Scientist: The target is the epoxide hydrolase EphG from Actinomycetes: MTEDSTLAVRDAVLGLWQALSRRDWDTVKTFLSDDCLYVDMPVPALAARGPDNILKRLKIGLEPLAGYENHDGLLVSDGPNVMYEHSETWTFRTGEQGVLRFVTVHKVIDGKVTLWKDYWDMASLTSFAPPNHFEGLENVDTSWIFDATGVI

The starting minibinder is: SYYKTQMAPFKLMLQILIKKVLSDIEKSPSSKNKEAIIKQAEKVYQALAKELNVTKKELDEMVKKILSEL

In silico complex, binder last:
């Protein structure tokens, strides 16, 4: 039974990342618990809680890209807890392309991701991201923000 | 220069944080609460700058520039 639970936890994480790699937002949402906490660990003050807010947060980075692809690495689990090594190829609409490398920590309860922590070197984007990619932010929605500083 | 090429991600994150802080200040009932919000925001900005290898001088200049654009 522990082996079956391990496979279910692994399948939920891999299913989430396969959906995200397609930017299939409806399917991504189905993998997230109602109280799921997403944290970009370099910036815990800009976290998001709950599927709708998490999608708003994720779309800021990913929706404007011309291309986005996730690549699986090592996956290690212990009960509900997962450490998932992966990388992402980002292609900007102006043609710049690079690879970002992550370790993500998840917790999975009843087939749903309840915790999503991304560990990565966010400054590495400066090596290939166009300087003006994020211009036009005068309409930025801040209602999704959850400050996870001190909670994690 | 370094300021010109840094930090689409840093500038984006800092802009979002500043907008949130300004909204929180506007909703605050007292000047003492506003001071507490500002003090906490400065800690958050400094942590972000450290994570992204941005100097305190560069952070201060970017905050001033963003505020002037609002």
């Amino acid at each position: 039974m522990t082996e079956d639970s391990t496979l279910a936890v692994r399948d939920a994480v891999l299913g989430l990342w396969q959906a995200l790699s397609r930017r299939d937002w409806d399917t991504v949402k189905t993998f997230l618990s109602d109280d799921c906490l997403y944290v970009d660990m370099p910036v815990p003050a800009l976290a998001a809680r709950g599927p709708d807010n998490i999608l708003k947060r994720l779309k800021i980075g990913l929706e404007p890209l011309a291309g986005y692809e996730n690549h699986d690495g090592l996956l290690v689990s212990d009960g509900p807890n997962v450490m998932y090594e992966h990388s992402e190829t980002w292609t900007f609409r102006t043609g710049e392309q690079g690879v970002l490398r992550f370790v993500t920590v998840h917790k999975v309860i009843d087939g749903k991701v309840t915790l999503w922590k991304d560990y990565w070197d966010m400054a590495s984007l400066t090596s290939f991201a166009p300087p003006n990619h994020f211009e036009g932010l005068e309409n930025v929605d801040t209602s999704w923000i959850f400050d996870a500083t001190g909670v994690i | 220069s370094y300021y010109k090429t840094q930090m689409a991600p840093f500038k984006l994150m800092l802009q979002i944080l500043i907008k949130k802080v300004l909204s929180d200040i506007e909703k605050s009932p007292s000047s003492k609460n506003k001071e507490a919000i500002i003090k906490q925001a400065e800690k958050v900005y400094q942590a972000l700058a450290k994570e992204l290898n941005v100097t305190k001088k560069e952070l201060d200049e970017m905050v001033k520039k963003i505020l002037s654009e609002l």

Colleague: All structures and effects on binding here are computational predictions, not measurements.

Scientist: What happens with Leu12 to Asn and Lys19 to Arg, in the binder's first helix?

Colleague: The starting design has no reliable placement on EphG, so neither original residue has known partners. The pair underperforms in silico. Its placement is uncertain too, so contacts cannot explain why.

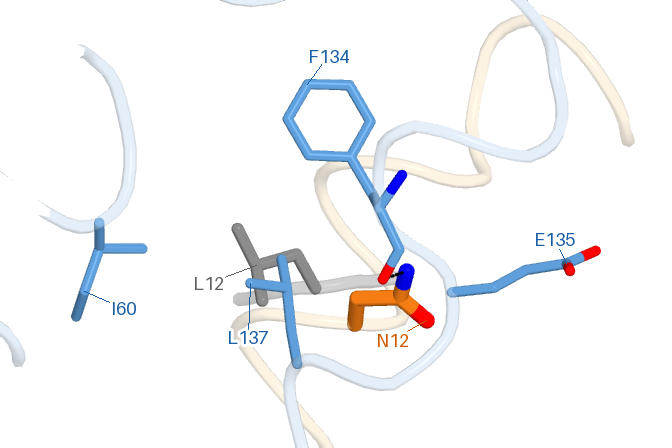
Leu12 to Asn, with the old side chain gray, the new one orange, and target Ile60, Phe134, Glu135 and Leu137 blue. Dashes in these pictures mark polar contacts in a single prediction; some don't hold up in repeat predictions, and the text doesn't count them.

Scientist: And binder Lys19 to Asn alone?

Colleague: Predicted affinity falls relative to the start. There is still no dependable pose to interpret, and the starting design remains the current lead.

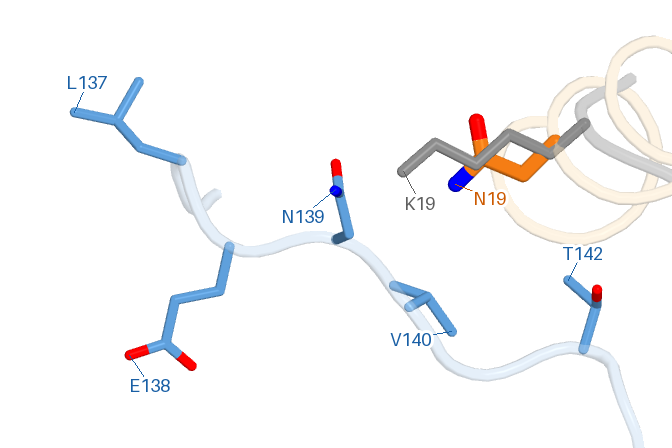
Lys19 to Asn, with target Glu138, Val140 and Thr142.

Scientist: What about Ile16 to Leu, in the same helix?

Colleague: That is predicted to be helpful and becomes the current lead. The binder now adopts a defined pose, with Leu16 grazing target Leu46, Ile60, Val140, Thr142, Trp144 and Ile145. Leucine branches farther from the backbone, which may suit both the helix and this largely hydrophobic patch.

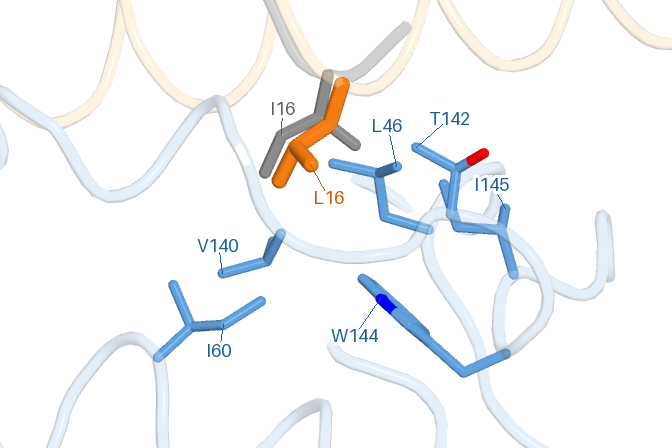
Ile16 to Leu, with target Leu46, Val140, Trp144 and Ile145.

Scientist: How does Gln15 to Arg fare next door?

Colleague: Binder Gln15 rests against target Glu138. The mutation is predicted to be harmful. Arginine keeps that contact and hydrogen-bonds to the glutamate's backbone, but binder Leu52 loses target Met122. The new bond may not repay the lost packing.

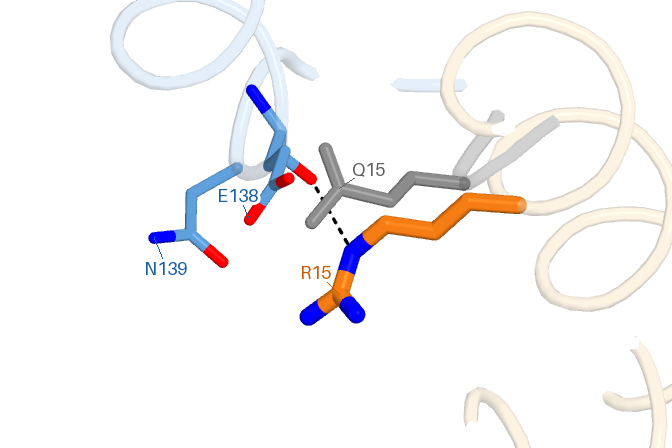
Gln15 to Arg, with target Glu138 and Asn139.

Scientist: Suppose the first helix takes Met13 to Leu and Lys20 to Phe?

Colleague: Met13 lies against target Leu46 and Met122, and Lys20 against target Ile145. Predicted affinity falls sharply, and the binder can no longer be placed reliably. Flexible, unbranched chains may fit better here, though either mutation could be responsible.

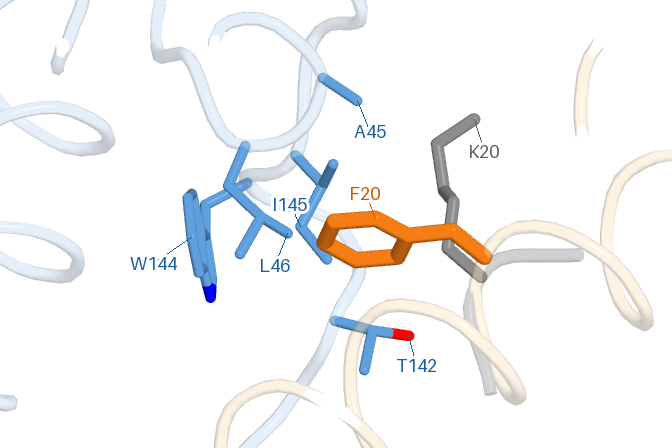
Lys20 to Phe, overlaid on the current lead's pose, with target Leu46, Trp144 and Ile145.

Scientist: And Leu48 to Pro, in the binder's second helix?

Colleague: Leu48 meets target Val43. This design underperforms badly in silico, with no trustworthy pose. Proline lacks a backbone amide hydrogen, so it probably disrupts the helix as well as removing hydrophobic bulk.

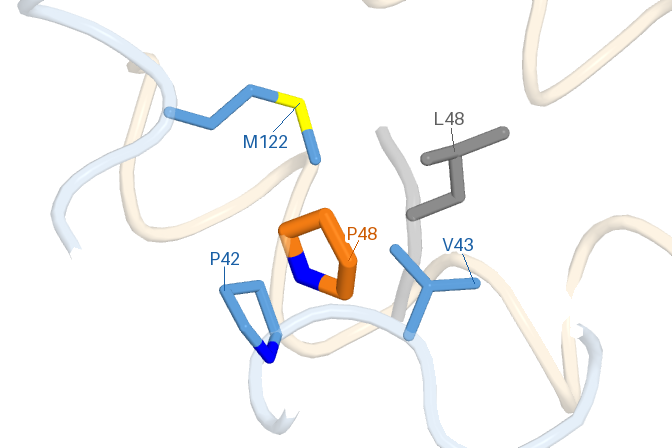
Leu48 to Pro, with target Pro42, Val43 and Met122.

Scientist: What does Pro9 to Val do in the first helix?

Colleague: Pro9 touches target Leu125, Thr126 and Phe134. Predicted affinity rises greatly, making this the current lead. Valine keeps the latter two contacts, while binder Lys4 and Thr5 gain target Pro131 and binder Met13 gains target Val43. Binder Leu52 loses target Ala123. Removing proline probably lets a more regular helix settle along the surface.

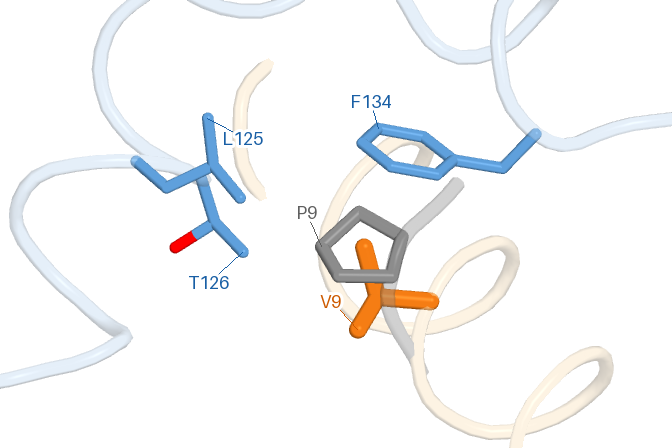
Pro9 to Val, with target Leu125, Thr126 and Phe134.

Scientist: How about Leu17 to Phe in the first helix, with Glu69 to Asn in the third?

Colleague: Leu17 sits on target Ala45 and Leu46, while Glu69 lies near the like-charged target Glu138. The pair is predicted to be very harmful. Phe17 keeps both partners and Asn69 has no lasting contact. Binder Leu16 trades target Leu46 for Thr142, and binder Tyr2 gains target Ser127. The ring may shift the helix, outweighing any relief of repulsion, but the mutations are not tested separately.

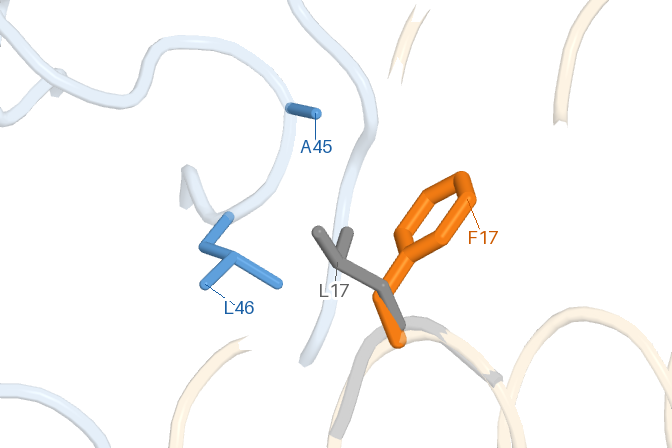
Leu17 to Phe, with target Ala45 and Leu46.

Scientist: And Tyr2 to Val with Leu16 to Met, both in the first helix?

Colleague: Tyr2 contacts target Thr126, and Leu16 contacts target Leu46, Val140 and Trp144. The design outperforms the current lead in silico, so both mutations carry forward. Val2 skims target Thr126 and Ser127, while Met16 exchanges target Trp144 for Thr142. Binder Gln6 gains target Thr126, and binder Lys19 loses a hydrogen bond to the backbone of target Glu138. Methionine may adapt better to its patch, though the credit cannot be divided.

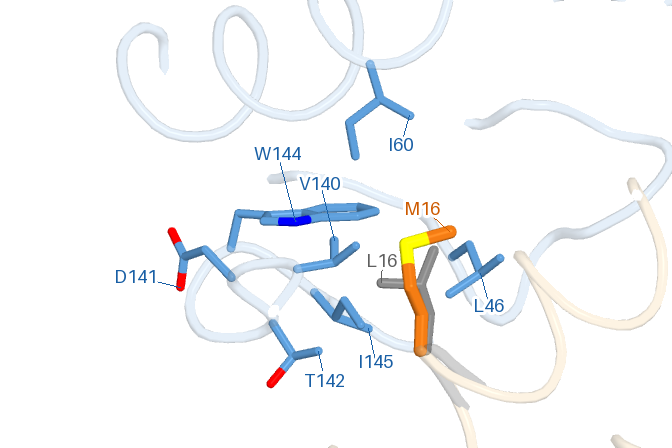
Leu16 to Met, with target Leu46, Val140, Thr142 and Trp144.

Scientist: What about binder Gln15 to Thr?

Colleague: In the current lead, Gln15 has no persistent partner. The mutation is predicted to be harmless, with no gain, and is not kept. Thr15 touches target Glu138 and binder Lys19 recovers its hydrogen bond, suggesting these contacts add little.

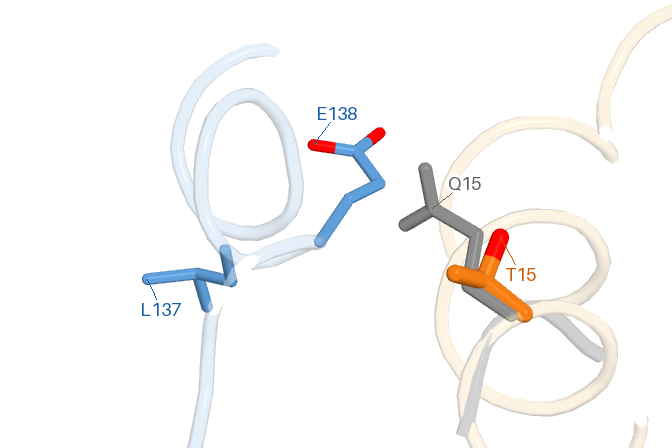
Gln15 to Thr, with target Leu137 and Glu138.

Scientist: What comes of Val2 to Thr plus Val21 to Phe, at opposite ends of that helix?

Colleague: Val2 brushes target Thr126 and Ser127, and Val21 makes no consistent contact. Predicted affinity rises, and this becomes the current lead. Thr2 keeps the same light contacts. Phe21 just reaches target Asp147, which now hydrogen-bonds to binder Gln40. The ring might help position the second helix, but neither mutation is isolated.

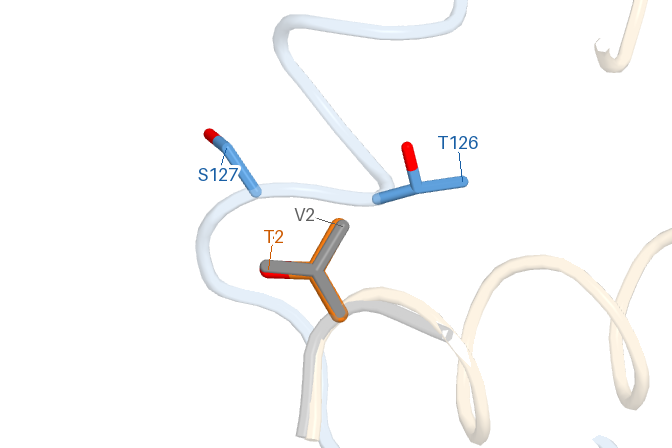
Val2 to Thr, with target Thr126 and Ser127.

Scientist: And Thr5 to Asp in the first helix, with Glu51 to Met in the second?

Colleague: Thr5 nestles among target Thr126, Ala129, Pro131 and Phe134, hydrogen-bonding to the Ala129 backbone. Glu51 leans on target Pro42 and Met122. Predicted affinity falls steeply. Asp5 retains only Thr126 and Pro131, and Met51 only Pro42. Binder Ala8 loses target Pro131, and binder Leu52 moves from target Met122 to Ala123. A charge probably suits threonine's snug site poorly, although Met51 may contribute.

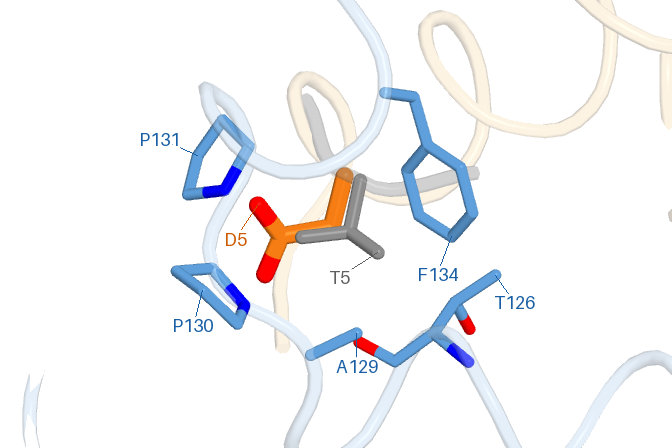
Thr5 to Asp, with target Thr126, Ala129, Pro131 and Phe134.

Scientist: How does Lys4 to Glu fare in the first helix?

Colleague: Lys4 lies along target Pro131. Predicted affinity holds about level, so lysine stays. Glutamate makes the same contact, which suggests the carbon chain matters more than the charge.

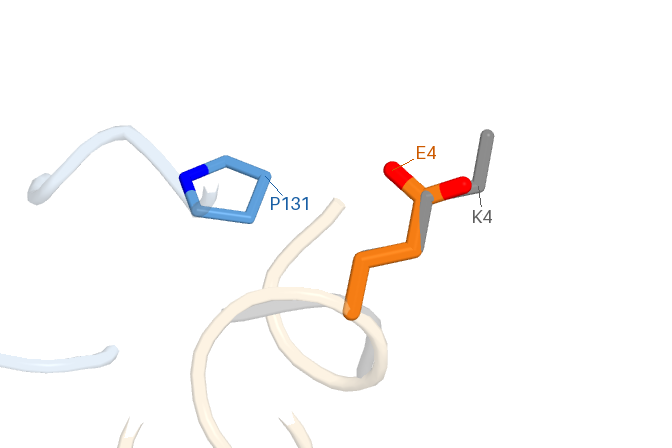
Lys4 to Glu, with target Pro131.

Scientist: And Lys4 to His, at that same contact?

Colleague: It roughly matches the current lead in silico and is not adopted. Histidine keeps target Pro131 and hydrogen-bonds to target Glu135, which binder Ala8 now touches too. The bond may merely replace one with water.

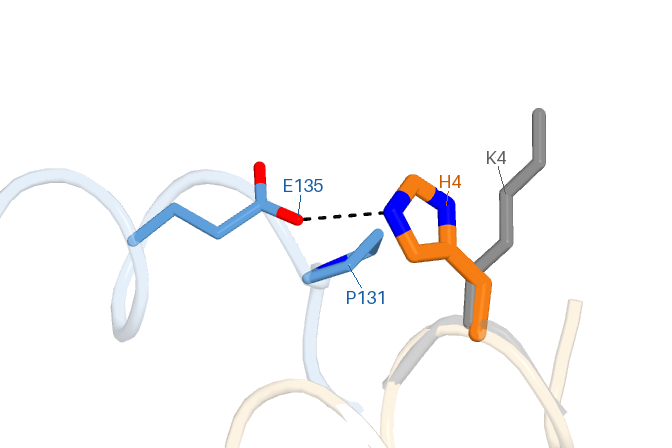
Lys4 to His, with target Pro131 and Glu135.

Scientist: What about Thr2 to Val with Gln6 to Lys, nearby on the binder?

Colleague: Both original residues graze target Thr126, and Thr2 also reaches target Ser127. The pair is predicted to be neutral and is not kept. The same faint contacts persist. This hints that Phe21 mattered more than Thr2 earlier, though Lys6 clouds the comparison.

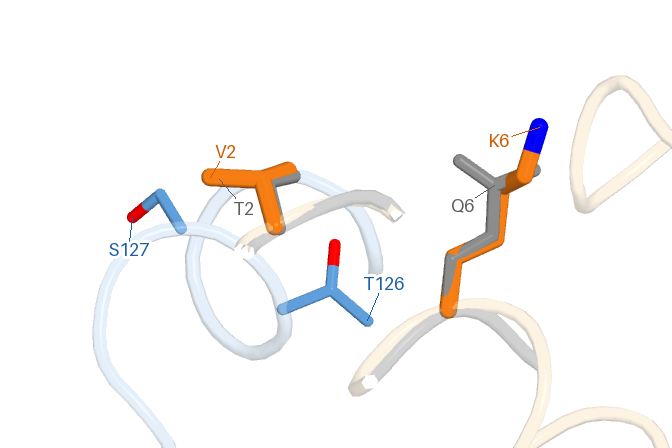
Thr2 to Val and Gln6 to Lys, with target Thr126 and Ser127.

Scientist: And Ser1 to Arg, in the binder's terminal loop?

Colleague: Ser1 has no stable partner. Predicted affinity is essentially unchanged, so serine stays. Arginine forms a salt bridge with target Glu96, perhaps too exposed and mobile to help.

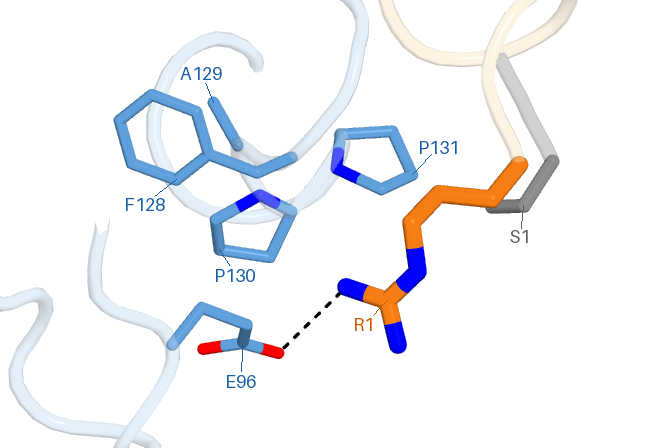
Ser1 to Arg, with target Glu96, Phe128 and Pro130.

Scientist: Which design comes out best overall?

Colleague: The one with Tyr2 to Thr, Pro9 to Val, Ile16 to Met and Val21 to Phe, which far outperforms the start in silico and has a confidently predicted interface: STYKTQMAVFKLMLQMLIKKFLSDIEKSPSSKNKEAIIKQAEKVYQALAKELNVTKKELDEMVKKILSEL

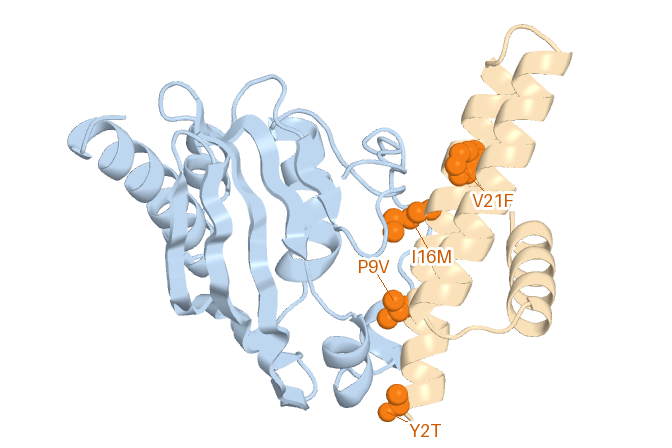
The final complex, with the target pale blue, the binder pale orange, and side chains that differ from the start as orange spheres.

Scientist: So what does EphG want from a binder?

Colleague: The predictions favor unbroken helices presenting mostly nonpolar side chains. On the first, binder Thr5 bonds to the backbone of target Ala129 and joins binder Val9 and Leu12 around target Phe134. Binder Met13, Met16 and Leu17 surround target Leu46, while the long chains of binder Lys19 and Lys20 reach target Thr142 and Ile145. On the second, binder Val44, Leu48, Glu51 and Leu52 cover target Ala45, Val43, Pro42 and Met122, and binder Gln40 offers target Asp147 a hydrogen bond.

They disfavor proline at binder positions 9 and 48, arginine at 15 and, less certainly, asparagine at 19. Paired mutations also caution against aromatic rings at 17 or 20 and a charge at 5. Extra polar contacts at positions 1 and 4 bring no predicted gain.